# Designing an antibody Fv against a GNAT family acetyltransferase

Our target is an acetyltransferase (GNAT) family protein from Alphaproteobacteria.

Target sequence: MSKIRRAVPDDLEALYRISVQTGHLGREASHLYADYKMMGHIYSAPYLKFSPQLSYVIERQNQVVGYCVGTIDTIEFEEVLESQWWPSLRQKYPLPEEETRSTWTAEERRCQMIHFPEKTPEQISIGFPAHLHMNLLPVIQGQGMGAQLLDKWLQEATRYEVAAVHVGANAKNARAIRFWQKQGFSKLDAPASRTAWMGRFMPP

Starting Fv, with each chain numbered sequentially: VH: QVQLVQSGAEVKKPGASVKVSCKAFGYNFLRYNMHWVRQAPGQGLEWVGWINSYLGYTKYAQKFQGRVTMTRDTSISTAYMELSRLRSDDTAVYYCARLKKVYFRFSLDVWGQGTMVTVSS VL: DIQMTQSPSSVSASVGDRVTIACRASQDIDDFLNWYQQRPGKAPQLLIYAADNLQSGVPSRFSGSGSGTDFTLTINSLQPEDFATYYCQQYYSHPYTFGGGTKLEIK

Predicted complex (target, then binder):
Amino acid sequence: MSKIRRAVPDDLEALYRISVQTGHLGREASHLYADYKMMGHIYSAPYLKFSPQLSYVIERQNQVVGYCVGTIDTIEFEEVLESQWWPSLRQKYPLPEEETRSTWTAEERRCQMIHFPEKTPEQISIGFPAHLHMNLLPVIQGQGMGAQLLDKWLQEATRYEVAAVHVGANAKNARAIRFWQKQGFSKLDAPASRTAWMGRFMPP
Amino acid sequence: QVQLVQSGAEVKKPGASVKVSCKAFGYNFLRYNMHWVRQAPGQGLEWVGWINSYLGYTKYAQKFQGRVTMTRDTSISTAYMELSRLRSDDTAVYYCARLKKVYFRFSLDVWGQGTMVTVSS
Amino acid sequence: DIQMTQSPSSVSASVGDRVTIACRASQDIDDFLNWYQQRPGKAPQLLIYAADNLQSGVPSRFSGSGSGTDFTLTINSLQPEDFATYYCQQYYSHPYTFGGGTKLEIK
Repeated sequence: MSKIRRAVPDDLEALYRISVQTGHLGREASHLYADYKMMGHIYSAPYLKFSPQLSYVIERQNQVVGYCVGTIDTIEFEEVLESQWWPSLRQKYPLPEEETRSTWTAEERRCQMIHFPEKTPEQISIGFPAHLHMNLLPVIQGQGMGAQLLDKWLQEATRYEVAAVHVGANAKNARAIRFWQKQGFSKLDAPASRTAWMGRFMPP
Repeated sequence: QVQLVQSGAEVKKPGASVKVSCKAFGYNFLRYNMHWVRQAPGQGLEWVGWINSYLGYTKYAQKFQGRVTMTRDTSISTAYMELSRLRSDDTAVYYCARLKKVYFRFSLDVWGQGTMVTVSS
Repeated sequence: DIQMTQSPSSVSASVGDRVTIACRASQDIDDFLNWYQQRPGKAPQLLIYAADNLQSGVPSRFSGSGSGTDFTLTINSLQPEDFATYYCQQYYSHPYTFGGGTKLEIK
């Protein structure tokens, strides 16, 4: 039996683990990272710290097997990360040499992202100010639980005057893009990049 | 320097419509939802609804559903509230107010000066 | 709809006094409550957001407290400019609702 609930501080370890276990186009990525926390530092943990109101988990047999985390104002959130999240991580994770960029490992690419995080295009952040990240372990996939977890997140987000929400998916991740399309997200007009920006209006 | 400037007072007859404007200065109009709040003479404050400045998405209090229309013109940073089928109990000062968000905390931090709408026969 | 009940509806006080204004919500609204000041003939101005956070530029003699259903605005050492009407407002759910107001008058 699966249960959707608000995340609590004790769920932080699960967020780190799920992030790396789904960190390669939705698949297991632990072998690519000596530090299993790299993916969670970027895509999950800061949301639990700064946006706990919109941090949700799904449990199966008292184990957290998925999360949906996000925020209501992307511009403000990116500013909070610059002041309160990234600085300490930049001290811990060295910036790799630019001259060796063509040979960077996955971990080195994440180190570079910590130092120079991709900013969301302004028109997306203004028009679709909220955003979220969602990952499920394989054991809970394929049963409509992703849609249910997202619906819970969207319902809660409407309390915070959010008119629209976006997600960023790897442009090569066709499975994720199809999932978001089934959930009512559409591709947004933005400069070409590795990120497929997708958005939707909040439910009425 | 942040300021909301509303259109002038209006006198209307029952059954008419009124459209109040609210022009924003000194900030990025597109980043903030605009709220409308009214106050009948000698009475308290009553929330009418809000509009998202960028997309034009609206939420109205049920009491006004079907009579109120909120719009905006992003090219001149101006929000509008139109109230139709006016009644004498719609006589009030109508305020626009900007919504400020700090994480998950919301407040109406900047208010227009108010527009008196008087409905009398 | 969430009803917001303010008390007292009016209070007479002297410069230098301490005044406490109460606001009660008809259901738990966490800390999703704001306080506004309205001077006669003027628009409301934000004083306190999220129950206990002082808006920038507001004097430190103002403070807010409470969570859940019971909230308080306190004004220490009243000044002449503090004679106004005070409103609480919930933003927990739509429609946003205001208390009936507390008019603070000079004795």

The structures and binding changes we discuss all come from computation, not measurement.

## Round 1: light-chain F32Y

We begin with light-chain F32Y, and predicted affinity rises. Both rings rest against the target's Tyr160, so that contact alone doesn't explain the gain. Elsewhere, heavy-chain Leu55 reaches target Gly127, and heavy-chain Tyr57 gains a hydrogen bond to the target's Pro203 backbone. This becomes the running best.

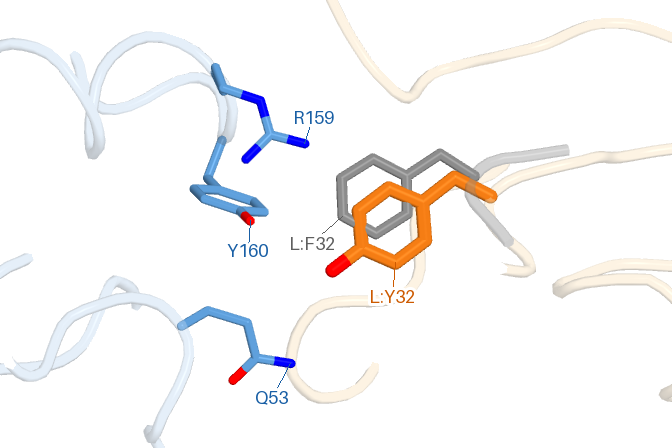
Light-chain F32Y sits beside target Tyr160, with the old side chain gray, the new one orange and target residues blue. Only one of the repeated predictions is pictured each time, with dashes for its possible hydrogen bonds; a bond that most other predictions lack is treated as absent in the text.

## Round 2: heavy-chain Y57F/F104Y

Heavy-chain Y57F/F104Y leaves predicted binding about the same. Removing the hydroxyl at 57 costs the bond to target Pro203, while adding one at 104 makes a bond to target Ser51. Perhaps these offset each other. The running best stays.

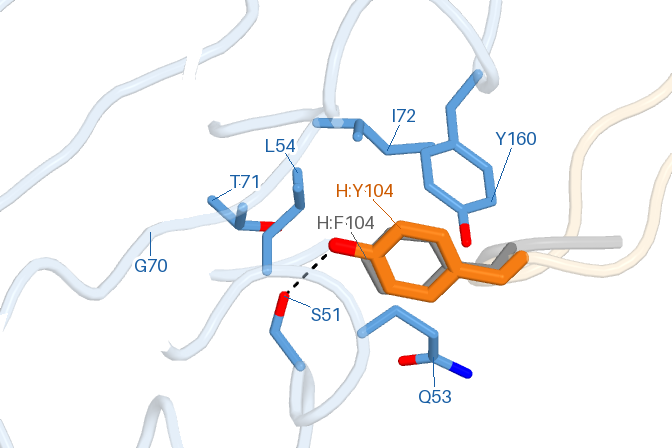
Heavy-chain F104Y appears among target Ser51, Leu54, Ile72 and Tyr160.

## Round 3: heavy-chain R31I / light-chain H94V

Pairing heavy-chain R31I with light-chain H94V is expected to hurt. Isoleucine settles against target Ile126, which the arginine only grazes. Valine, however, gives up histidine's faint contact with target Thr158 and Glu161, and light-chain Tyr92 loses its backbone hydrogen bond to target Arg159. We keep neither mutation.

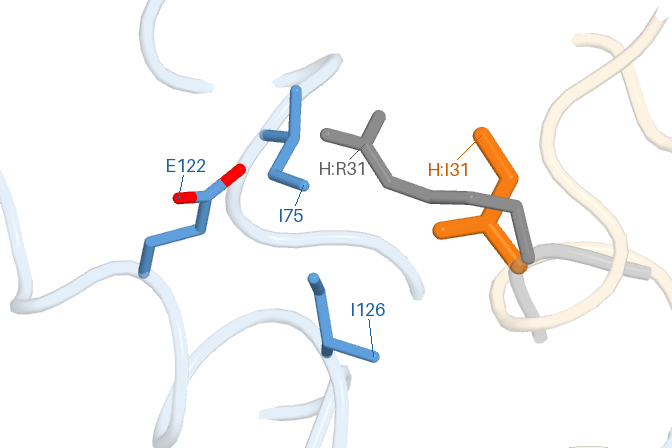
Heavy-chain R31I is drawn with target Ile75, Glu122 and Ile126.

## Round 4: heavy-chain L30A/F106N

For heavy-chain L30A/F106N, the predicted effect is strongly negative. The antibody cannot be placed reliably, so we have only the old contacts. Leu30 skims target Ile126, while Phe106 lies against target Ile72, Tyr160 and Glu161. A small polar amide may suit that largely hydrophobic spot poorly, but we cannot separate the mutations.

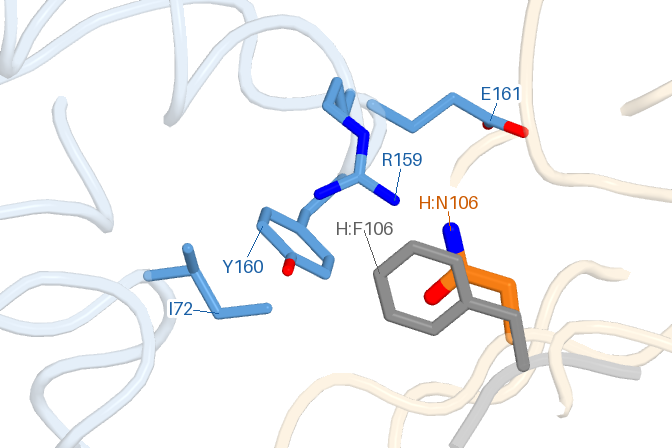
Heavy-chain F106N is shown with target Ile72, Tyr160 and Glu161.

## Round 5: heavy-chain R31K / light-chain Y92I

With heavy-chain R31K and light-chain Y92I, predicted affinity falls. Lysine gains firmer contact with target Ile126. Isoleucine keeps the backbone hydrogen bond to target Arg159 but loses tyrosine's packing against it. Aromatic rings lie well along arginine side chains, so that loss may matter.

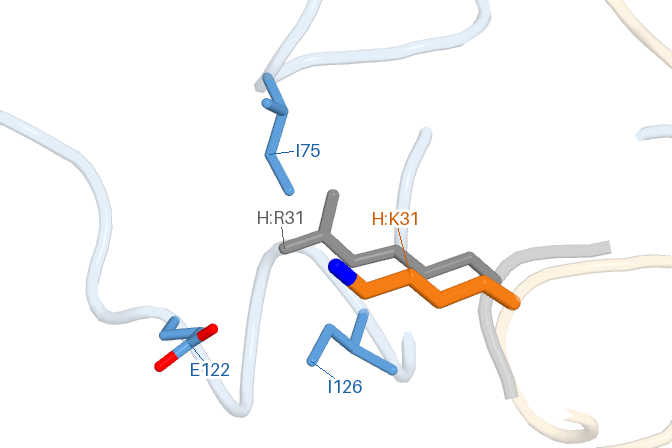
Here is heavy-chain R31K with target Ile75 and Ile126.

## Round 6: heavy-chain R31V/F106W

Heavy-chain R31V/F106W is predicted to impair binding. Valine finds no lasting partner. Tryptophan still meets target Tyr160 and Glu161 but loses Ile72, and the heavy-chain contacts with target Gly127 and Pro203 also go. The larger ring may shift how the antibody sits.

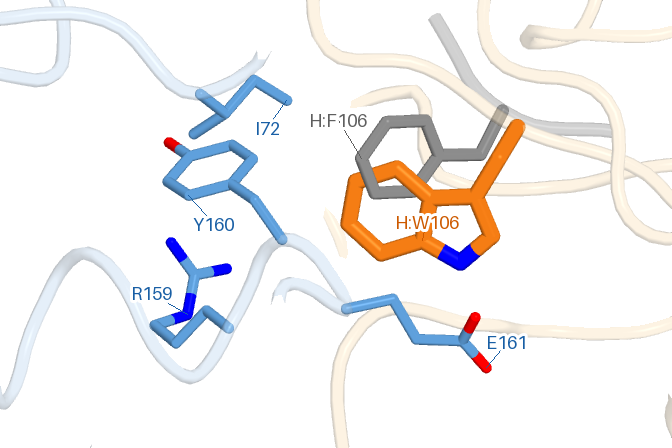
Target Ile72, Tyr160 and Glu161 accompany heavy-chain F106W.

## Round 7: heavy-chain L55Y/Y103R

Now take heavy-chain L55Y/Y103R: predicted affinity rises sharply. In CDR-H2, Tyr55 retains leucine's packing against target Gly127, Ala163 and Phe201, and adds a hydrogen bond to the Gly127 backbone. In CDR-H3, Arg103 only brushes target Glu76 and Val80, which the old tyrosine contacts well. The new bond is the more visible explanation, though either mutation could contribute. Both enter the running best.

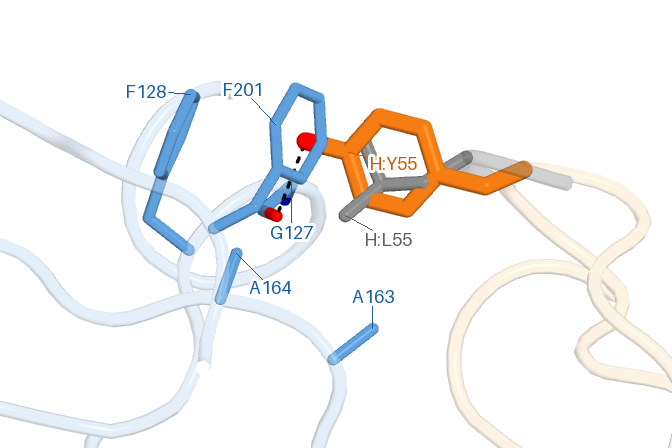
Heavy-chain L55Y appears with target Gly127, Ala163 and Phe201.

## Round 8: heavy-chain R31F/Y54Q

The predicted effect of heavy-chain R31F/Y54Q is roughly neutral. In the running best, Arg31 now forms a salt bridge with target Asp73, which phenylalanine cannot make. Gln54 trades packing against target Ile126 and Gly127 for a hydrogen bond to the Ile126 backbone. Bonds regained elsewhere, to target Pro203 and Arg159, may compensate. We leave the pair behind.

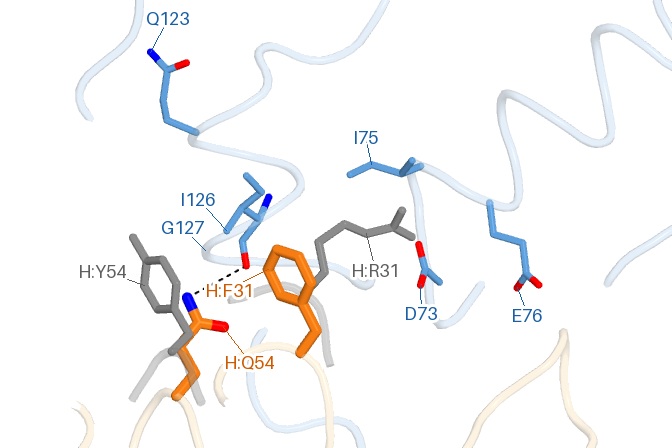
Heavy-chain R31F/Y54Q is drawn with target Asp73, Ile75, Ile126 and Gly127.

## Round 9: heavy-chain F106L

Heavy-chain F106L alone is expected neither to help nor to hurt. Leucine keeps target Tyr160 but lets go of Ile72 and Glu161, while light-chain Tyr32 gains packing and a hydrogen bond with that same Tyr160. A ring seems dispensable at 106, though the running best is unchanged.

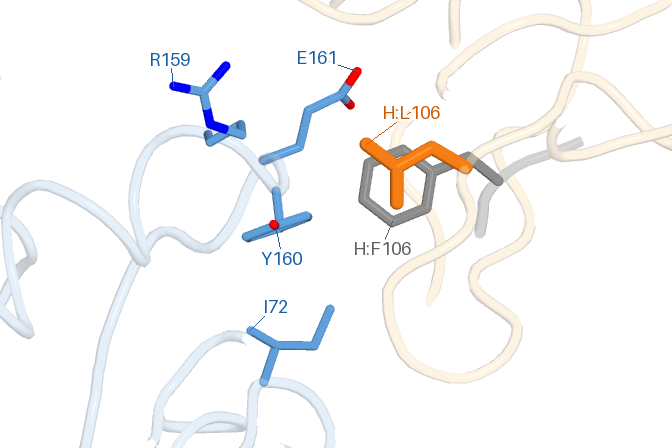
We see heavy-chain F106L with target Ile72, Tyr160 and Glu161.

## Round 10: heavy-chain R31K/K101W

Predicted affinity falls steeply with heavy-chain R31K/K101W. Lys31 keeps the positive charge but loses the salt bridge to target Asp73. The original Lys101 hydrogen-bonds to the backbone of target Tyr160 and Glu161. Tryptophan picks up target Ile72, Asp73, Pro129 and Val162, yet forfeits the Glu161 bond. Extra packing may be a poor substitute for well-placed polar contacts.

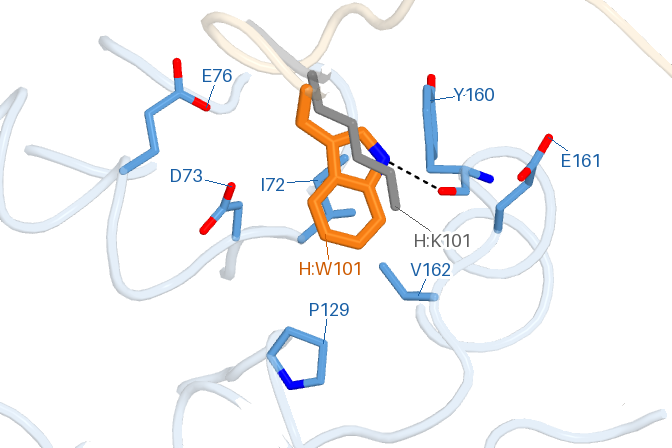
Heavy-chain K101W is shown among target Ile72, Asp73, Tyr160 and Glu161.

## Round 11: heavy-chain F104Q

With heavy-chain F104Q, predicted affinity holds about steady. Glutamine loses contact with target Ile72 but still lies against Gln53, Leu54 and Tyr160, and it hydrogen-bonds to target Ser51. This partly polar site appears to tolerate an amide. The running best stands.

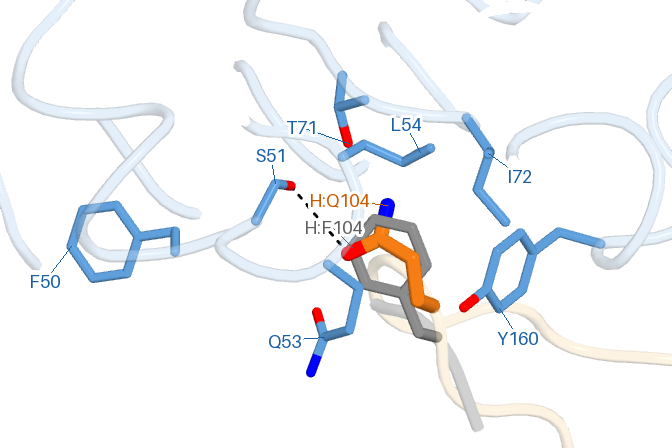
Heavy-chain F104Q appears with target Ser51, Gln53, Leu54 and Tyr160.

## Round 12: heavy-chain Y57F/R105K

Heavy-chain Y57F/R105K is predicted to improve binding. Phe57 keeps target Ala163 and adds Phe201, a natural partner for a nonpolar ring. Lys105 drops arginine's marginal contact with target Gln53, while nearby heavy-chain Arg103 gains a salt bridge to target Glu76. Either gain could matter, and we carry both mutations forward.

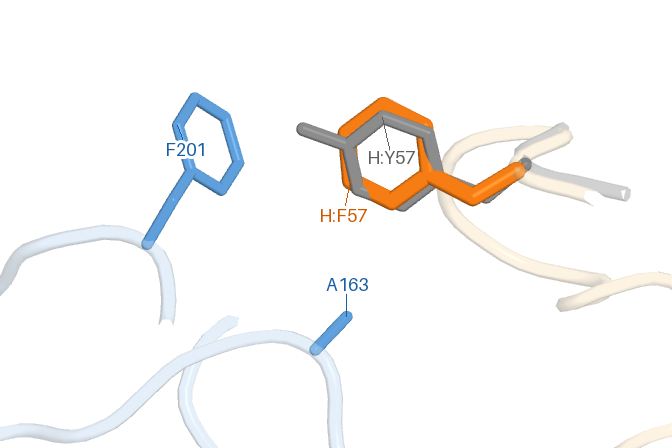
Target Ala163 and Phe201 are drawn beside heavy-chain Y57F.

## Round 13: heavy-chain L30I/F104Q

Next comes heavy-chain L30I/F104Q, whose predicted effect is negative. Ile30 makes firmer contact with target Ile126, and Gln104 hydrogen-bonds to target Ser51, Thr71 and the backbone of Phe50 and Ile72. But heavy-chain Arg103 loses its salt bridge, and burying an amide means shedding water, so the new bonds may bring little net benefit. We discard the pair.

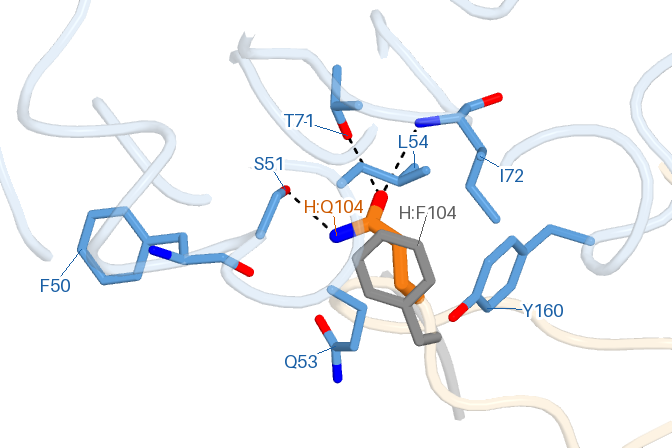
Here heavy-chain F104Q is shown with target Phe50, Ser51, Thr71 and Ile72.

## Round 14: heavy-chain Y54F/Y55L

Heavy-chain Y54F/Y55L is expected to hurt badly. Phe54 preserves the packing against target Ile126 and Gly127. Leu55 keeps only target Phe201, losing the Gly127 hydrogen bond and its contact with Ala163 and Ala164. That points toward position 55 without isolating it.

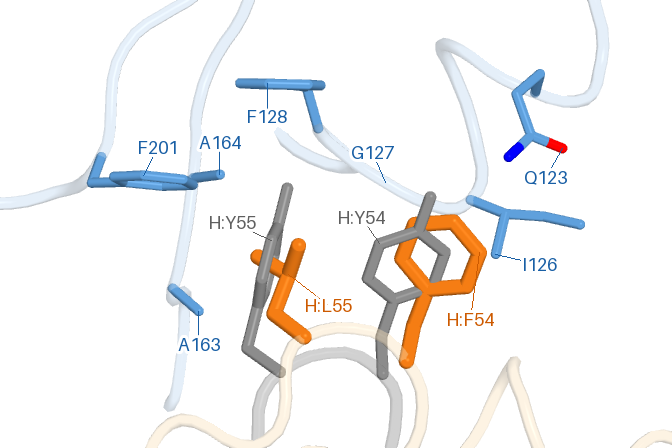
Heavy-chain Y54F/Y55L appears with target Ile126, Gly127, Ala163 and Phe201.

## Round 15: heavy-chain F104V/F106L

Heavy-chain F104V/F106L is expected to help. Both smaller side chains release target Ile72 but stay against Tyr160, and Val104 also retains target Gln53 and Leu54. Heavy-chain Lys101 now reaches target Ile72, and light-chain Tyr92 regains packing and its backbone bond with target Arg159. Less bulk may let these neighbors settle in. This becomes the running best.

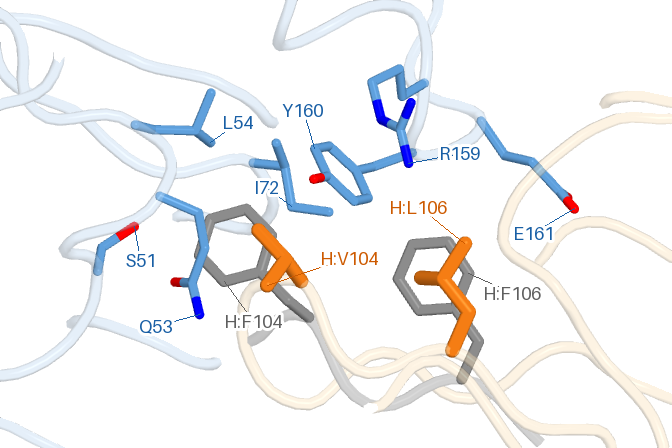
Heavy-chain F104V/F106L is drawn with target Gln53, Leu54, Ile72 and Tyr160.

## Round 16: heavy-chain Y55L / light-chain Y32F

Combining heavy-chain Y55L with light-chain Y32F is predicted to impair binding. Much of the packing survives, but each mutation removes a hydroxyl and its hydrogen bond, to the target's Gly127 backbone and Tyr160 respectively. Those losses plausibly explain the drop, and both tyrosines stay.

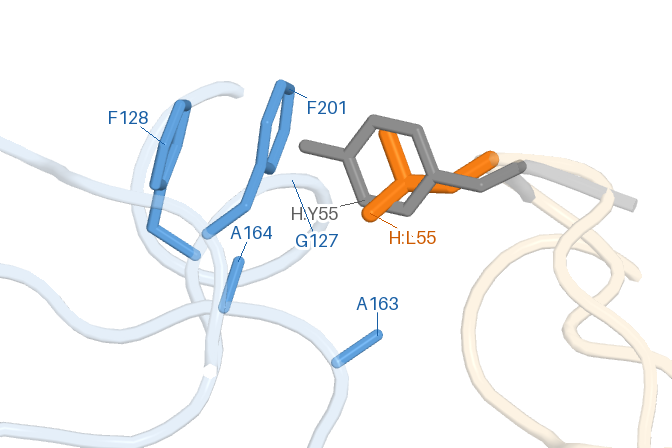
Heavy-chain Y55L is shown with target Gly127, Ala163 and Phe201.

## What this target wants from a binder

The best design overall comes from round 15, with predicted binding far better than at the start. It carries heavy-chain L55Y/Y57F/Y103R/F104V/R105K/F106L and light-chain F32Y.

Final sequence: VH: QVQLVQSGAEVKKPGASVKVSCKAFGYNFLRYNMHWVRQAPGQGLEWVGWINSYYGFTKYAQKFQGRVTMTRDTSISTAYMELSRLRSDDTAVYYCARLKKVRVKLSLDVWGQGTMVTVSS VL: DIQMTQSPSSVSASVGDRVTIACRASQDIDDYLNWYQQRPGKAPQLLIYAADNLQSGVPSRFSGSGSGTDFTLTINSLQPEDFATYYCQQYYSHPYTFGGGTKLEIK

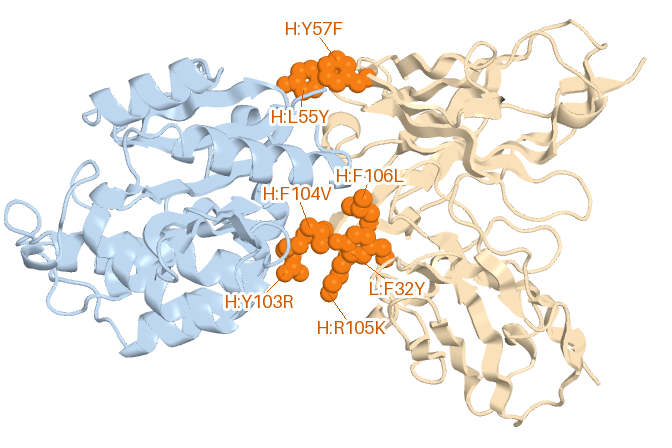
The whole final complex shows the target in pale blue and the binder in pale orange, with side chains that differ from the start as orange spheres.

The predictions favor a binder built around the target's Arg159, Tyr160 and Glu161. Heavy-chain Asn33 and His35 and light-chain Tyr96 hydrogen-bond to the glutamate, with heavy-chain Trp50 and Leu99 packed alongside, though no round tests these residues. Heavy-chain Lys101 bonds to the backbone of this stretch, and light-chain Tyr32 and Tyr92 engage target Tyr160 and Arg159, respectively.

On the heavy chain, they favor tyrosine at 55 to reach the target's Gly127 backbone, and phenylalanine at 57 beside target Phe201. Arginines at heavy-chain 31 and 103 complement the target's acidic Asp73 and Glu76. Modest aliphatic side chains do well together at heavy-chain 104 and 106.

They disfavor tryptophan at heavy-chain 101, asparagine or tryptophan at 106, a return to leucine at 55, and isoleucine at light-chain 92 or valine at 94. Each warning comes from paired mutations, so treat it as a likely risk to predicted binding.